# A nanobody on a response regulator domain: what each change does at the interface

Target, a response regulatory domain-containing protein from Thalassobaculum, possibly one domain of it: MGPRTALVADDCALTREVHADLLRSIGLAVTAVGSGNAAAEAVRRAIAAHRRVYDLTLLDFDMADGDGLSSARQIRSAQAGLWAAPLLCVTGHRLDRVEPACFAAGFDAVLSKPFRLETVARWLRNPAVG

Starting binder, a nanobody (VHH) of 118 residues: QVQLVESGGGLVQPGGSLRLSCVDSRSVSNILRRNWYRQAPGKERELVAALNRGGRPNYADSVKGRFTISRDNAKNTVYLQMRDLKPEDTAVYYCNLFLRSVDDDDPWGQGTQVTVSS

The predicted pose of the binder on its target:
Amino acid sequence: MGPRTALVADDCALTREVHADLLRSIGLAVTAVGSGNAAAEAVRRAIAAHRRVYDLTLLDFDMADGDGLSSARQIRSAQAGLWAAPLLCVTGHRLDRVEPACFAAGFDAVLSKPFRLETVARWLRNPAVG
Amino acid sequence: QVQLVESGGGLVQPGGSLRLSCVDSRSVSNILRRNWYRQAPGKERELVAALNRGGRPNYADSVKGRFTISRDNAKNTVYLQMRDLKPEDTAVYYCNLFLRSVDDDDPWGQGTQVTVSS
Repeated sequence: MGPRTALVADDCALTREVHADLLRSIGLAVTAVGSGNAAAEAVRRAIAAHRRVYDLTLLDFDMADGDGLSSARQIRSAQAGLWAAPLLCVTGHRLDRVEPACFAAGFDAVLSKPFRLETVARWLRNPAVG
Repeated sequence: QVQLVESGGGLVQPGGSLRLSCVDSRSVSNILRRNWYRQAPGKERELVAALNRGGRPNYADSVKGRFTISRDNAKNTVYLQMRDLKPEDTAVYYCNLFLRSVDDDDPWGQGTQVTVSS
């Protein structure tokens, strides 16, 4: 029984490390990347290697080199026909302004920055089926 | 206290079809995911189908290709269309809503029995 894994994407290095450390504190093995395109590539590489898909992916809404919406669309496209783990958006924007686009792009939820760790952890206790 | 009401269960022969319905009588808001679980005698409750807020479905491997989850937001109803039913699908089926707020209890229905027997 190996550790569950997470992918974190945020183009602010400080925020990226804070989010990665929070997820590590609940036992996740975290891959942290600096852009939405890097996140999509990490997912594609994992699928191509016939290895585990990340058990949770946390994407910032605004990122240079592939924003959160573009990244989510790429990730969901890569996961077509496969089990799709929780994909969560984090944002400093008002939720009502960004949620419709986020849900349309394939996010399961949108969280305000800063977020409560429990809000993310409950997705690990109640994952979509694999 | 929110109540979900499942219906549509019954006795069917192998290969048959049933459509389960789950009505949210209180029109619960801020739903992130709509779920169908099942529990067979002597087994743990398992998630069989889920529909996220954007309308993307996920299925357990054991039902993939045979079950379809859908919703009608105007009727506050989630459906589980079950086709090509097998004896191992025999269980009590429960609907459940996964809500945005961690401070609210996620509601469950009372369950509807599905029995697949010749």

Domains of this family typically receive a phosphate group on an aspartate as part of bacterial signalling. The starting binder sits on a surface built from several stretches of the target: R76, the helix residues E99 and F103, the strand and loop around D108 and A109, the helix from R116 to W123, and the tail from N126 to V129. This surface mixes greasy patches with charged residues, mostly arginines. In the binder, CDR1 reaches F103 and W123, CDR2 lies over R76, F103 and D108, and CDR3 works along the helix that carries R122. Residues are numbered sequentially along each chain, not by an antibody scheme.

Both the structures and the outcomes below are computed, not measured, and any of them may be mistaken. Whether any of these designs binds in reality is unknown. Every trial makes its change in the best design so far and is compared with that design.

1. Trial 1 makes the change R33I in CDR1, replacing a long, positively charged side chain with a shorter, greasy one. How does the design respond? Result: predicted affinity falls sharply, and the starting design stays the best so far. The side chain of R33 hydrogen-bonds to the backbone of the target's N126, which isoleucine's side chain cannot do. That loss may contribute, but the model does not place I33 reliably, so its new contacts cannot be read.

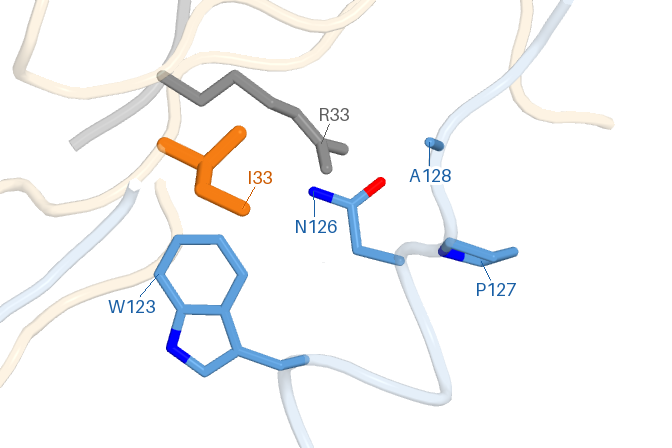
R33I, with the old side chain gray, the new one orange and the target's W123, N126, P127 and A128 blue. Dashes in these pictures mark polar contacts in a single prediction; only those that persist from model to model count as bonds in the text.

2. Trial 2 makes the change Y59L, late in CDR2, trading a large aromatic for a smaller greasy residue. Is this helpful, harmful or neither? Result: the change is predicted to be beneficial, and the design with L59 becomes the best so far. Y59 only grazes the target's V129, and L59 only grazes W83, so the gain probably comes indirectly. Around it, the binder's L47 leaves A128 and V129 for W83, N58 also meets W83, and the side chain of K64 hydrogen-bonds to the backbone of G81. The bond from R33 to N126 disappears.

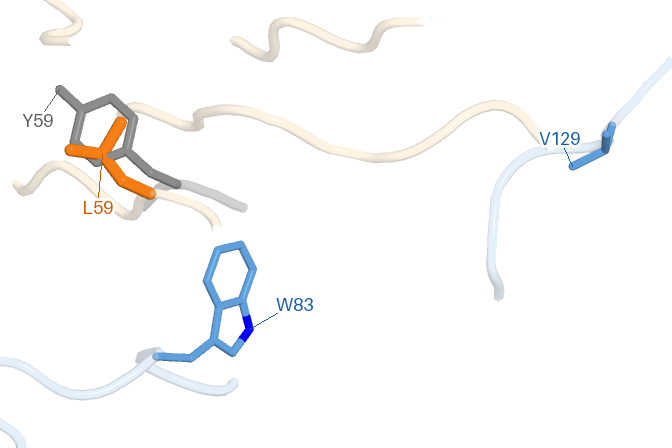
Y59L, shown with the target's W83 and V129.

3. Trial 3 makes the change R33I again, now in the design that carries L59. Does the new background alter the answer? Result: no, predicted affinity again drops by a large margin, and R33 is kept. Here R33 has only a slight contact with the target's W123, while I33 rests against both W123 and V129. The whole binder shifts, and its W108 loses P127. The hydrogen bond to N126 was already gone, so its loss cannot explain this fall. The contacts at position 33 look better, not worse, and leave the result unexplained.

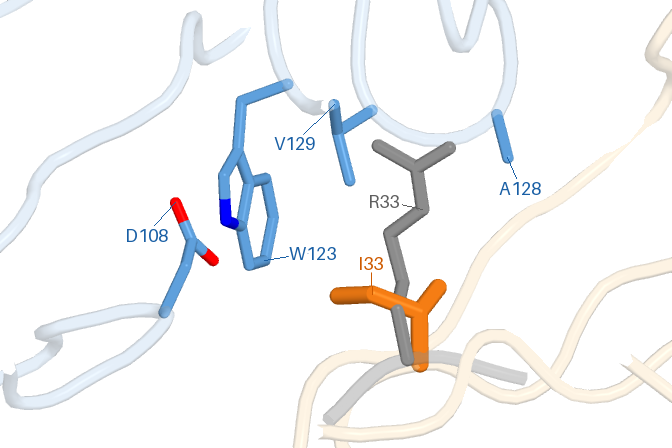
R33I in the design with L59, shown with the target's D108, W123, A128 and V129.

4. Trial 4 makes the change R56F in CDR2, replacing a positive charge with a flat, greasy aromatic ring. What does this do to the prediction? Result: predicted affinity rises strongly, and the design with L59 and F56 becomes the best so far. R56 lies against the target's R76, a residue of the same charge. F56 still covers R76 but also reaches A104, A105 and G106, and the binder's N52 now hydrogen-bonds through its side chain to the backbone of G106. A likely reason is that a repulsion is removed while greasy contact is added.

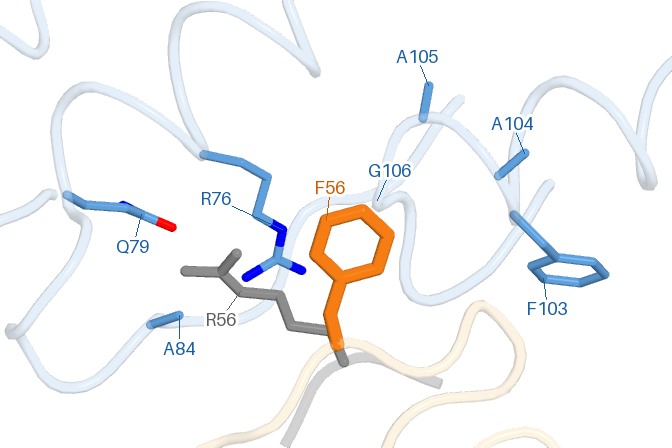
R56F, shown with the target's R76, Q79, A84, F103, A104, A105 and G106.

5. Trial 5 makes the change G54R in CDR2, putting a long charged side chain where glycine has none. Can the loop take it? Result: the change is predicted to be strongly deleterious, and G54 is kept. Glycine makes only light contact with the target's F103. The position of R54 is not predicted with confidence, so its contacts say little. The added bulk may simply not fit in this close-set part of the interface.

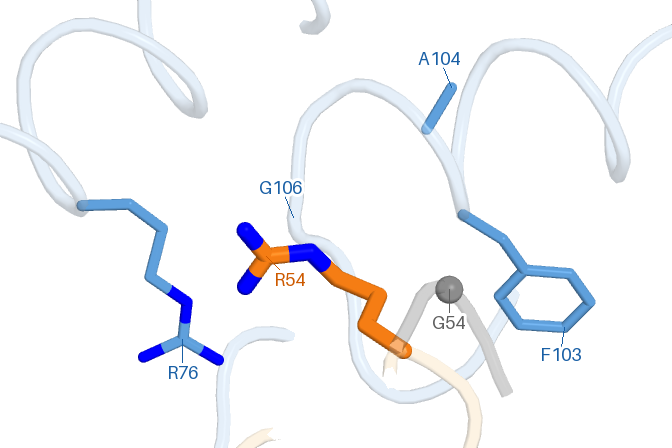
G54R, shown with the target's R76, F103, A104 and G106.

6. Trial 6 makes the change R53E in CDR2, reversing the charge of the side chain. Does the sign of the charge matter here? Result: the change is predicted to be neutral, and the best design so far keeps R53. Both side chains lie against the same target residue, F103. Since F103 is uncharged, contact with it may depend little on the charge of its partner.

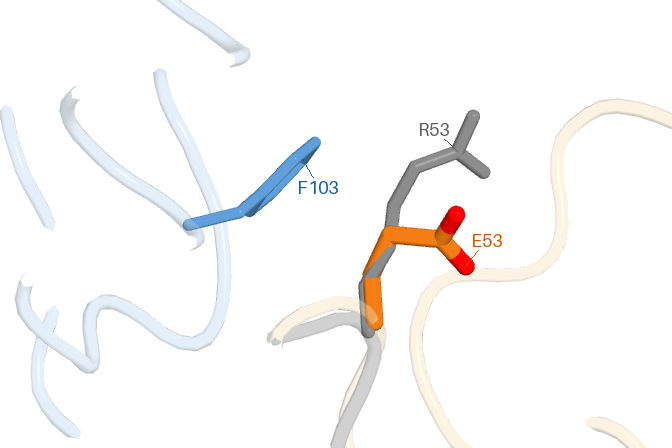
R53E, shown with the target's F103.

7. Trial 7 makes the change F98W in CDR3, exchanging one aromatic for a larger one. Is more aromatic surface an advantage? Result: predicted affinity falls, though not drastically, and F98 stays. F98 touches both R122 and W123 of the target, whereas W98 keeps only W123. Nearby, the binder's L47 picks up P127 while W108 lets go of it. The larger ring may fit this spot less well than phenylalanine does.

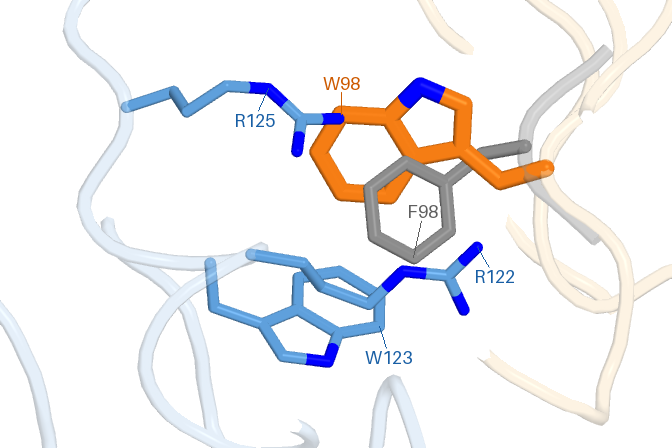
F98W, shown with the target's R122, W123 and R125.

8. Trial 8 makes the change F56D in CDR2, putting a small, negatively charged side chain in place of the phenylalanine. Could a negative charge serve as well beside the target's R76? Result: evidently not in the model, where predicted affinity collapses, and F56 is kept. F56 covers R76, A104, A105 and G106. D56 has no dependable placement, so no new contact can be claimed for it. An opposite charge near R76 does not appear to make up for the lost greasy surface.

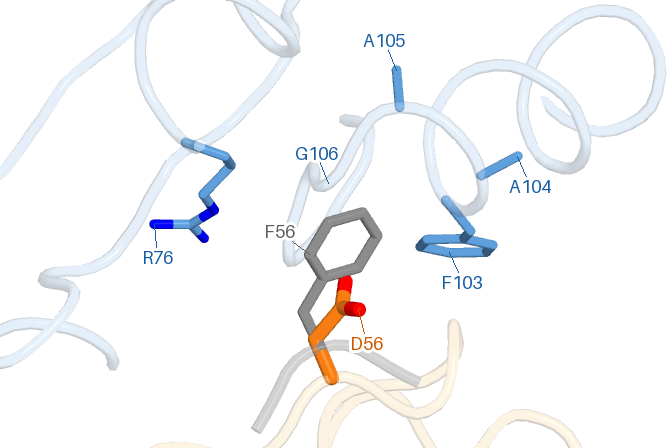
F56D, shown with the target's R76, F103, A104, A105 and G106.

9. Trial 9 makes the change N58W in CDR2, replacing a modest polar side chain with the largest aromatic. Does the extra surface pay? Result: the change is predicted to be deleterious, and N58 remains. N58 touches the target's W83 and A84 and hydrogen-bonds through its side chain to the backbone of A84. W58 keeps both neighbours and adds A128, but the hydrogen bond is gone. Elsewhere in the binder, Y37 and W108 lose P127, and L47 loses W83. The lost bond is a plausible part of the cost.

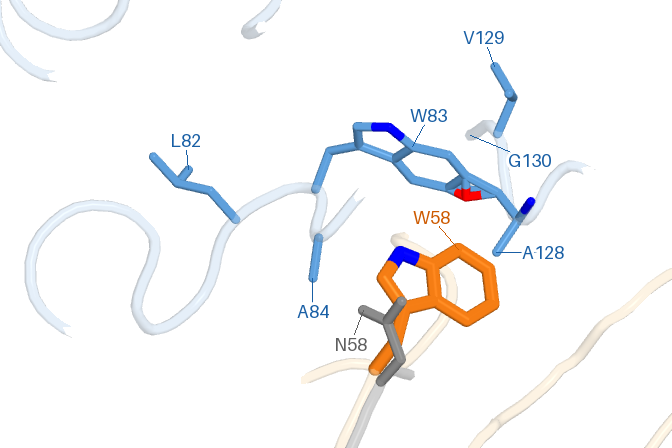
N58W, shown with the target's L82, W83, A84, A128, V129 and G130.

10. Trial 10 makes the change R53Q in CDR2, removing the charge but keeping a polar side chain. Does the position notice? Result: hardly, as predicted affinity stays about level and R53 is retained. Q53 lies against the target's F103 just as R53 does. This fits the idea that contact with F103 matters more here than charge.

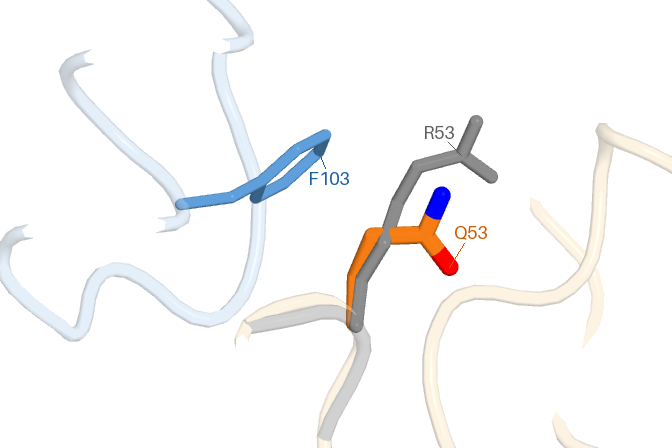
R53Q, shown with the target's F103.

11. Trial 11 makes the change N58I in CDR2, putting a greasy, branched side chain in place of asparagine. Can greasy contact alone do the job? Result: not according to the prediction, which falls plainly, so N58 stays. I58 still rests on the target's W83 and A84, but it cannot hydrogen-bond to the backbone of A84 as N58 does. With the neighbours unchanged, the missing bond is the likeliest reason.

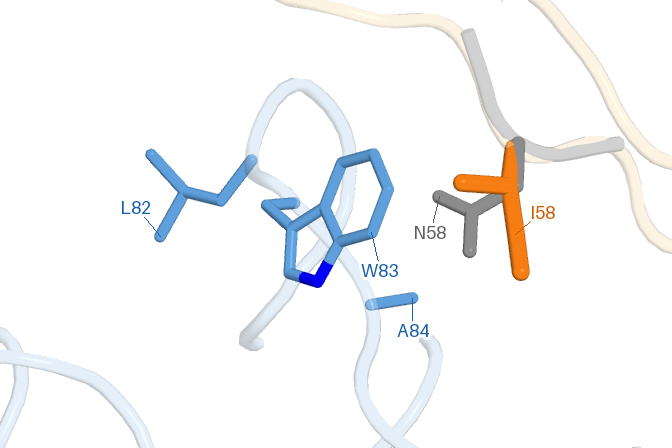
N58I, shown with the target's L82, W83 and A84.

12. Trial 12 makes the change F98G in CDR3, removing the side chain altogether. How much does the design depend on it? Result: heavily, it seems, since predicted affinity falls by a wide margin and F98 is kept. F98 holds the target's R122 and W123; G98 holds nothing lasting. The backbone of the binder's S101 gains a hydrogen bond to R122, while W108 loses P127. The new bond evidently does not offset the lost aromatic contact.

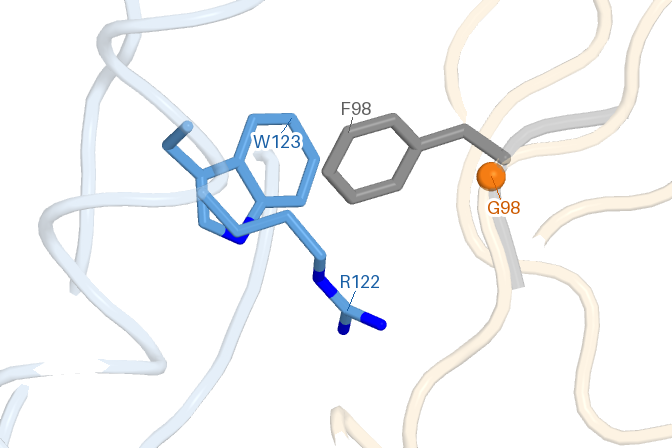
F98G, shown with the target's R122 and W123.

13. Trial 13 makes the change F56Q in CDR2, using a polar but uncharged side chain. Is it enough simply to avoid charge? Result: no, the change is predicted to be strongly deleterious, and F56 is retained. Q56 still touches the target's R76 but loses A104, A105 and G106. Glutamine's polar end is probably a poor match for the alanines that phenylalanine covers.

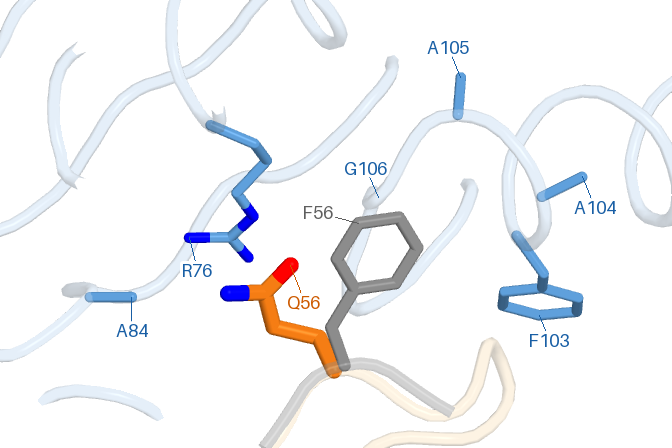
F56Q, shown with the target's R76, A84, F103, A104, A105 and G106.

14. Trial 14 makes the change N52I in CDR2, turning a polar side chain into a greasy one. What becomes of the design? Result: predicted affinity falls steeply, and N52 stays. The side chain of N52 hydrogen-bonds to the target's D108 and to the backbone of G106. I52 merely rests against D108, and the binder's F56 loses R76 and A104. Isoleucine cannot make either hydrogen bond, which probably accounts for much of the fall.

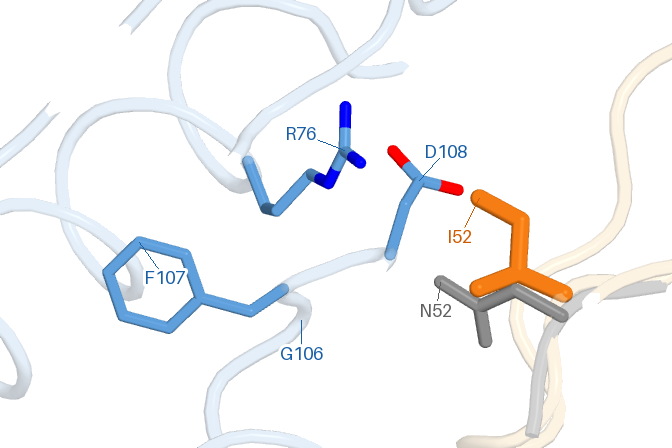
N52I, shown with the target's R76, G106, F107 and D108.

15. Trial 15 makes the change G54S in CDR2, adding one of the smallest side chains. Is so slight an addition tolerated? Result: it is predicted to be highly deleterious, and G54 is kept. S54 brushes the target's F103 and G106, but its surroundings suffer: the binder's N52 loses its bond to the backbone of G106, and F56 gives up A104 and A105 for A84. Even a little bulk here may disturb its neighbours.

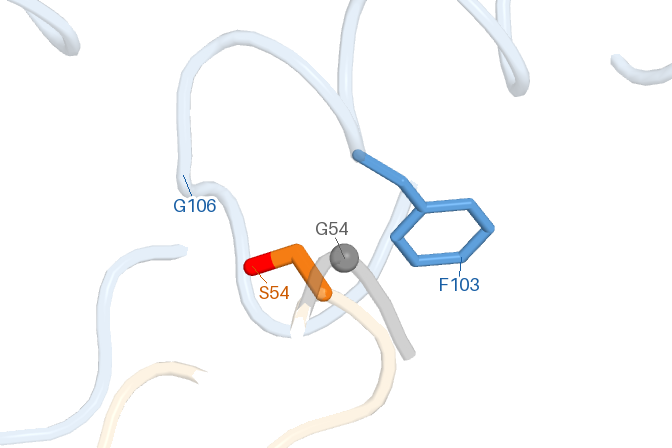
G54S, shown with the target's F103 and G106.

16. Trial 16 makes the change L59D, late in CDR2, swapping a greasy side chain for a negatively charged one. Does the position need grease? Result: apparently not, because predicted affinity is essentially unchanged, and L59 stays in the best design so far. Both side chains have only a marginal contact with the target's W83. The binder's K64 loses its hydrogen bond to the backbone of G81, with no clear penalty.

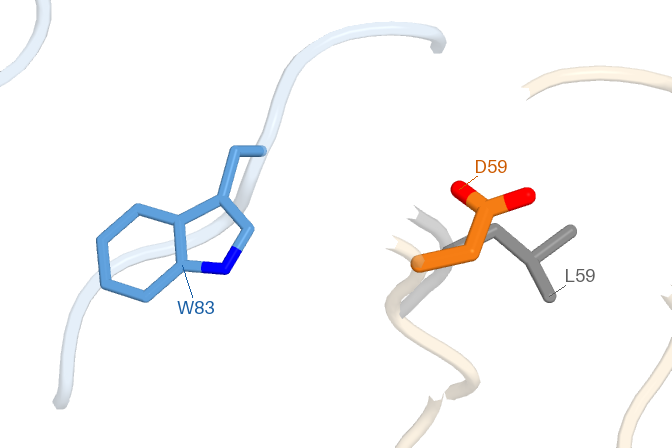
L59D, shown with the target's W83.

17. Trial 17 makes the change D106I in CDR3, replacing a negative charge with a greasy side chain. What does the charge contribute? Result: predicted affinity falls plainly, and D106 is kept. D106 forms a salt bridge with the target's R122, while the uncharged I106 finds no stable partner. The binder's V102 also loses T119, and W108 loses P127. The broken salt bridge is a reasonable explanation.

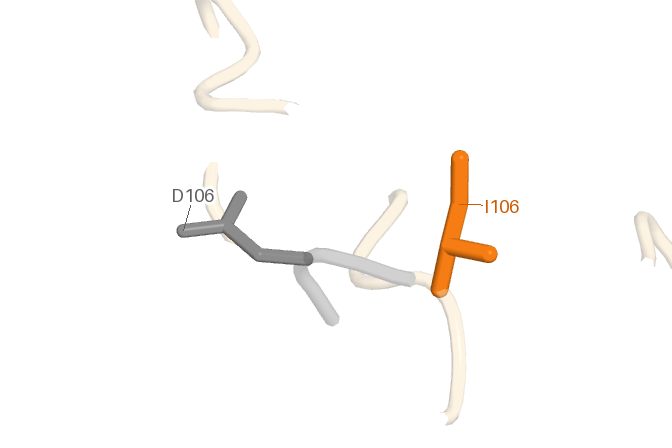
D106I, with the old binder laid onto the new pose and no target residue close enough to be drawn.

18. Trial 18 makes the change P57T in CDR2, replacing a rigid residue with a small polar one. Does it matter? Result: the change is predicted to be neutral, and P57 is retained. Neither side chain keeps contact with the target. The binder's F56 loses A104, yet the prediction barely moves.

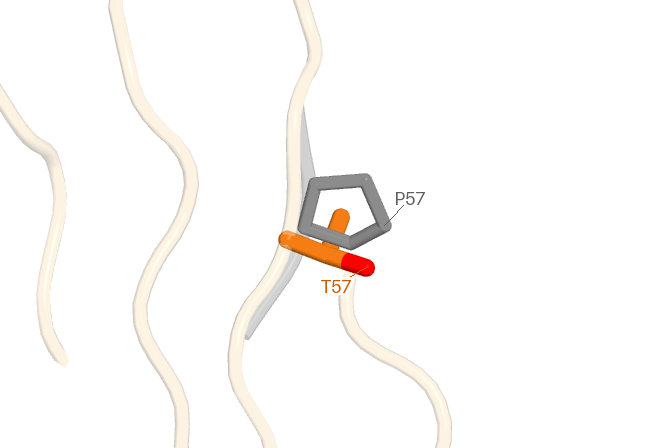
P57T, with no target residue close enough to be drawn.

The overall best is the design with Y59L and R56F, predicted to be far better than the start: QVQLVESGGGLVQPGGSLRLSCVDSRSVSNILRRNWYRQAPGKERELVAALNRGGFPNLADSVKGRFTISRDNAKNTVYLQMRDLKPEDTAVYYCNLFLRSVDDDDPWGQGTQVTVSS

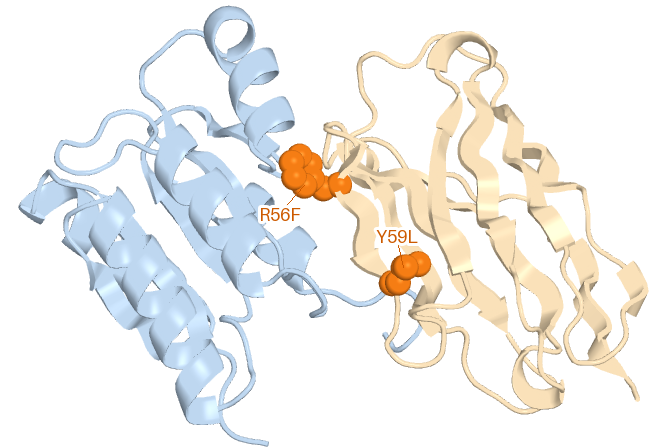
The whole final complex, with the target pale blue, the binder pale orange and the side chains that differ from the start as orange spheres.

What does this target want from a binder? The predictions favor a greasy aromatic at position 56, set over the target's R76, A104, A105 and G106. Arginine, aspartate and glutamine all fare far worse there. Beside it, position 52 wants a side chain that can hydrogen-bond to D108 and the backbone of G106, and position 54 should stay glycine, since both serine and arginine are costly. Position 58 favors asparagine, which bonds to the backbone of A84; greasy replacements keep the contact but lose that bond.

In CDR3, phenylalanine suits position 98, against R122 and W123: tryptophan is worse and glycine far worse. Position 106 favors a negative charge to pair with R122. Arginine is favored over isoleucine at position 33, though the contacts do not say why.

Some positions are forgiving. Position 53 accepts arginine, glutamate or glutamine against F103, and position 57 accepts threonine. At position 59, leucine and aspartate score alike and leucine improves on tyrosine, so avoiding the large aromatic may matter more than greasiness. Finally, the contact between the binder's W108 and the target's P127 vanishes in several weakened designs. It may be worth protecting, but W108 itself was never changed, so its loss could be a symptom and not a cause.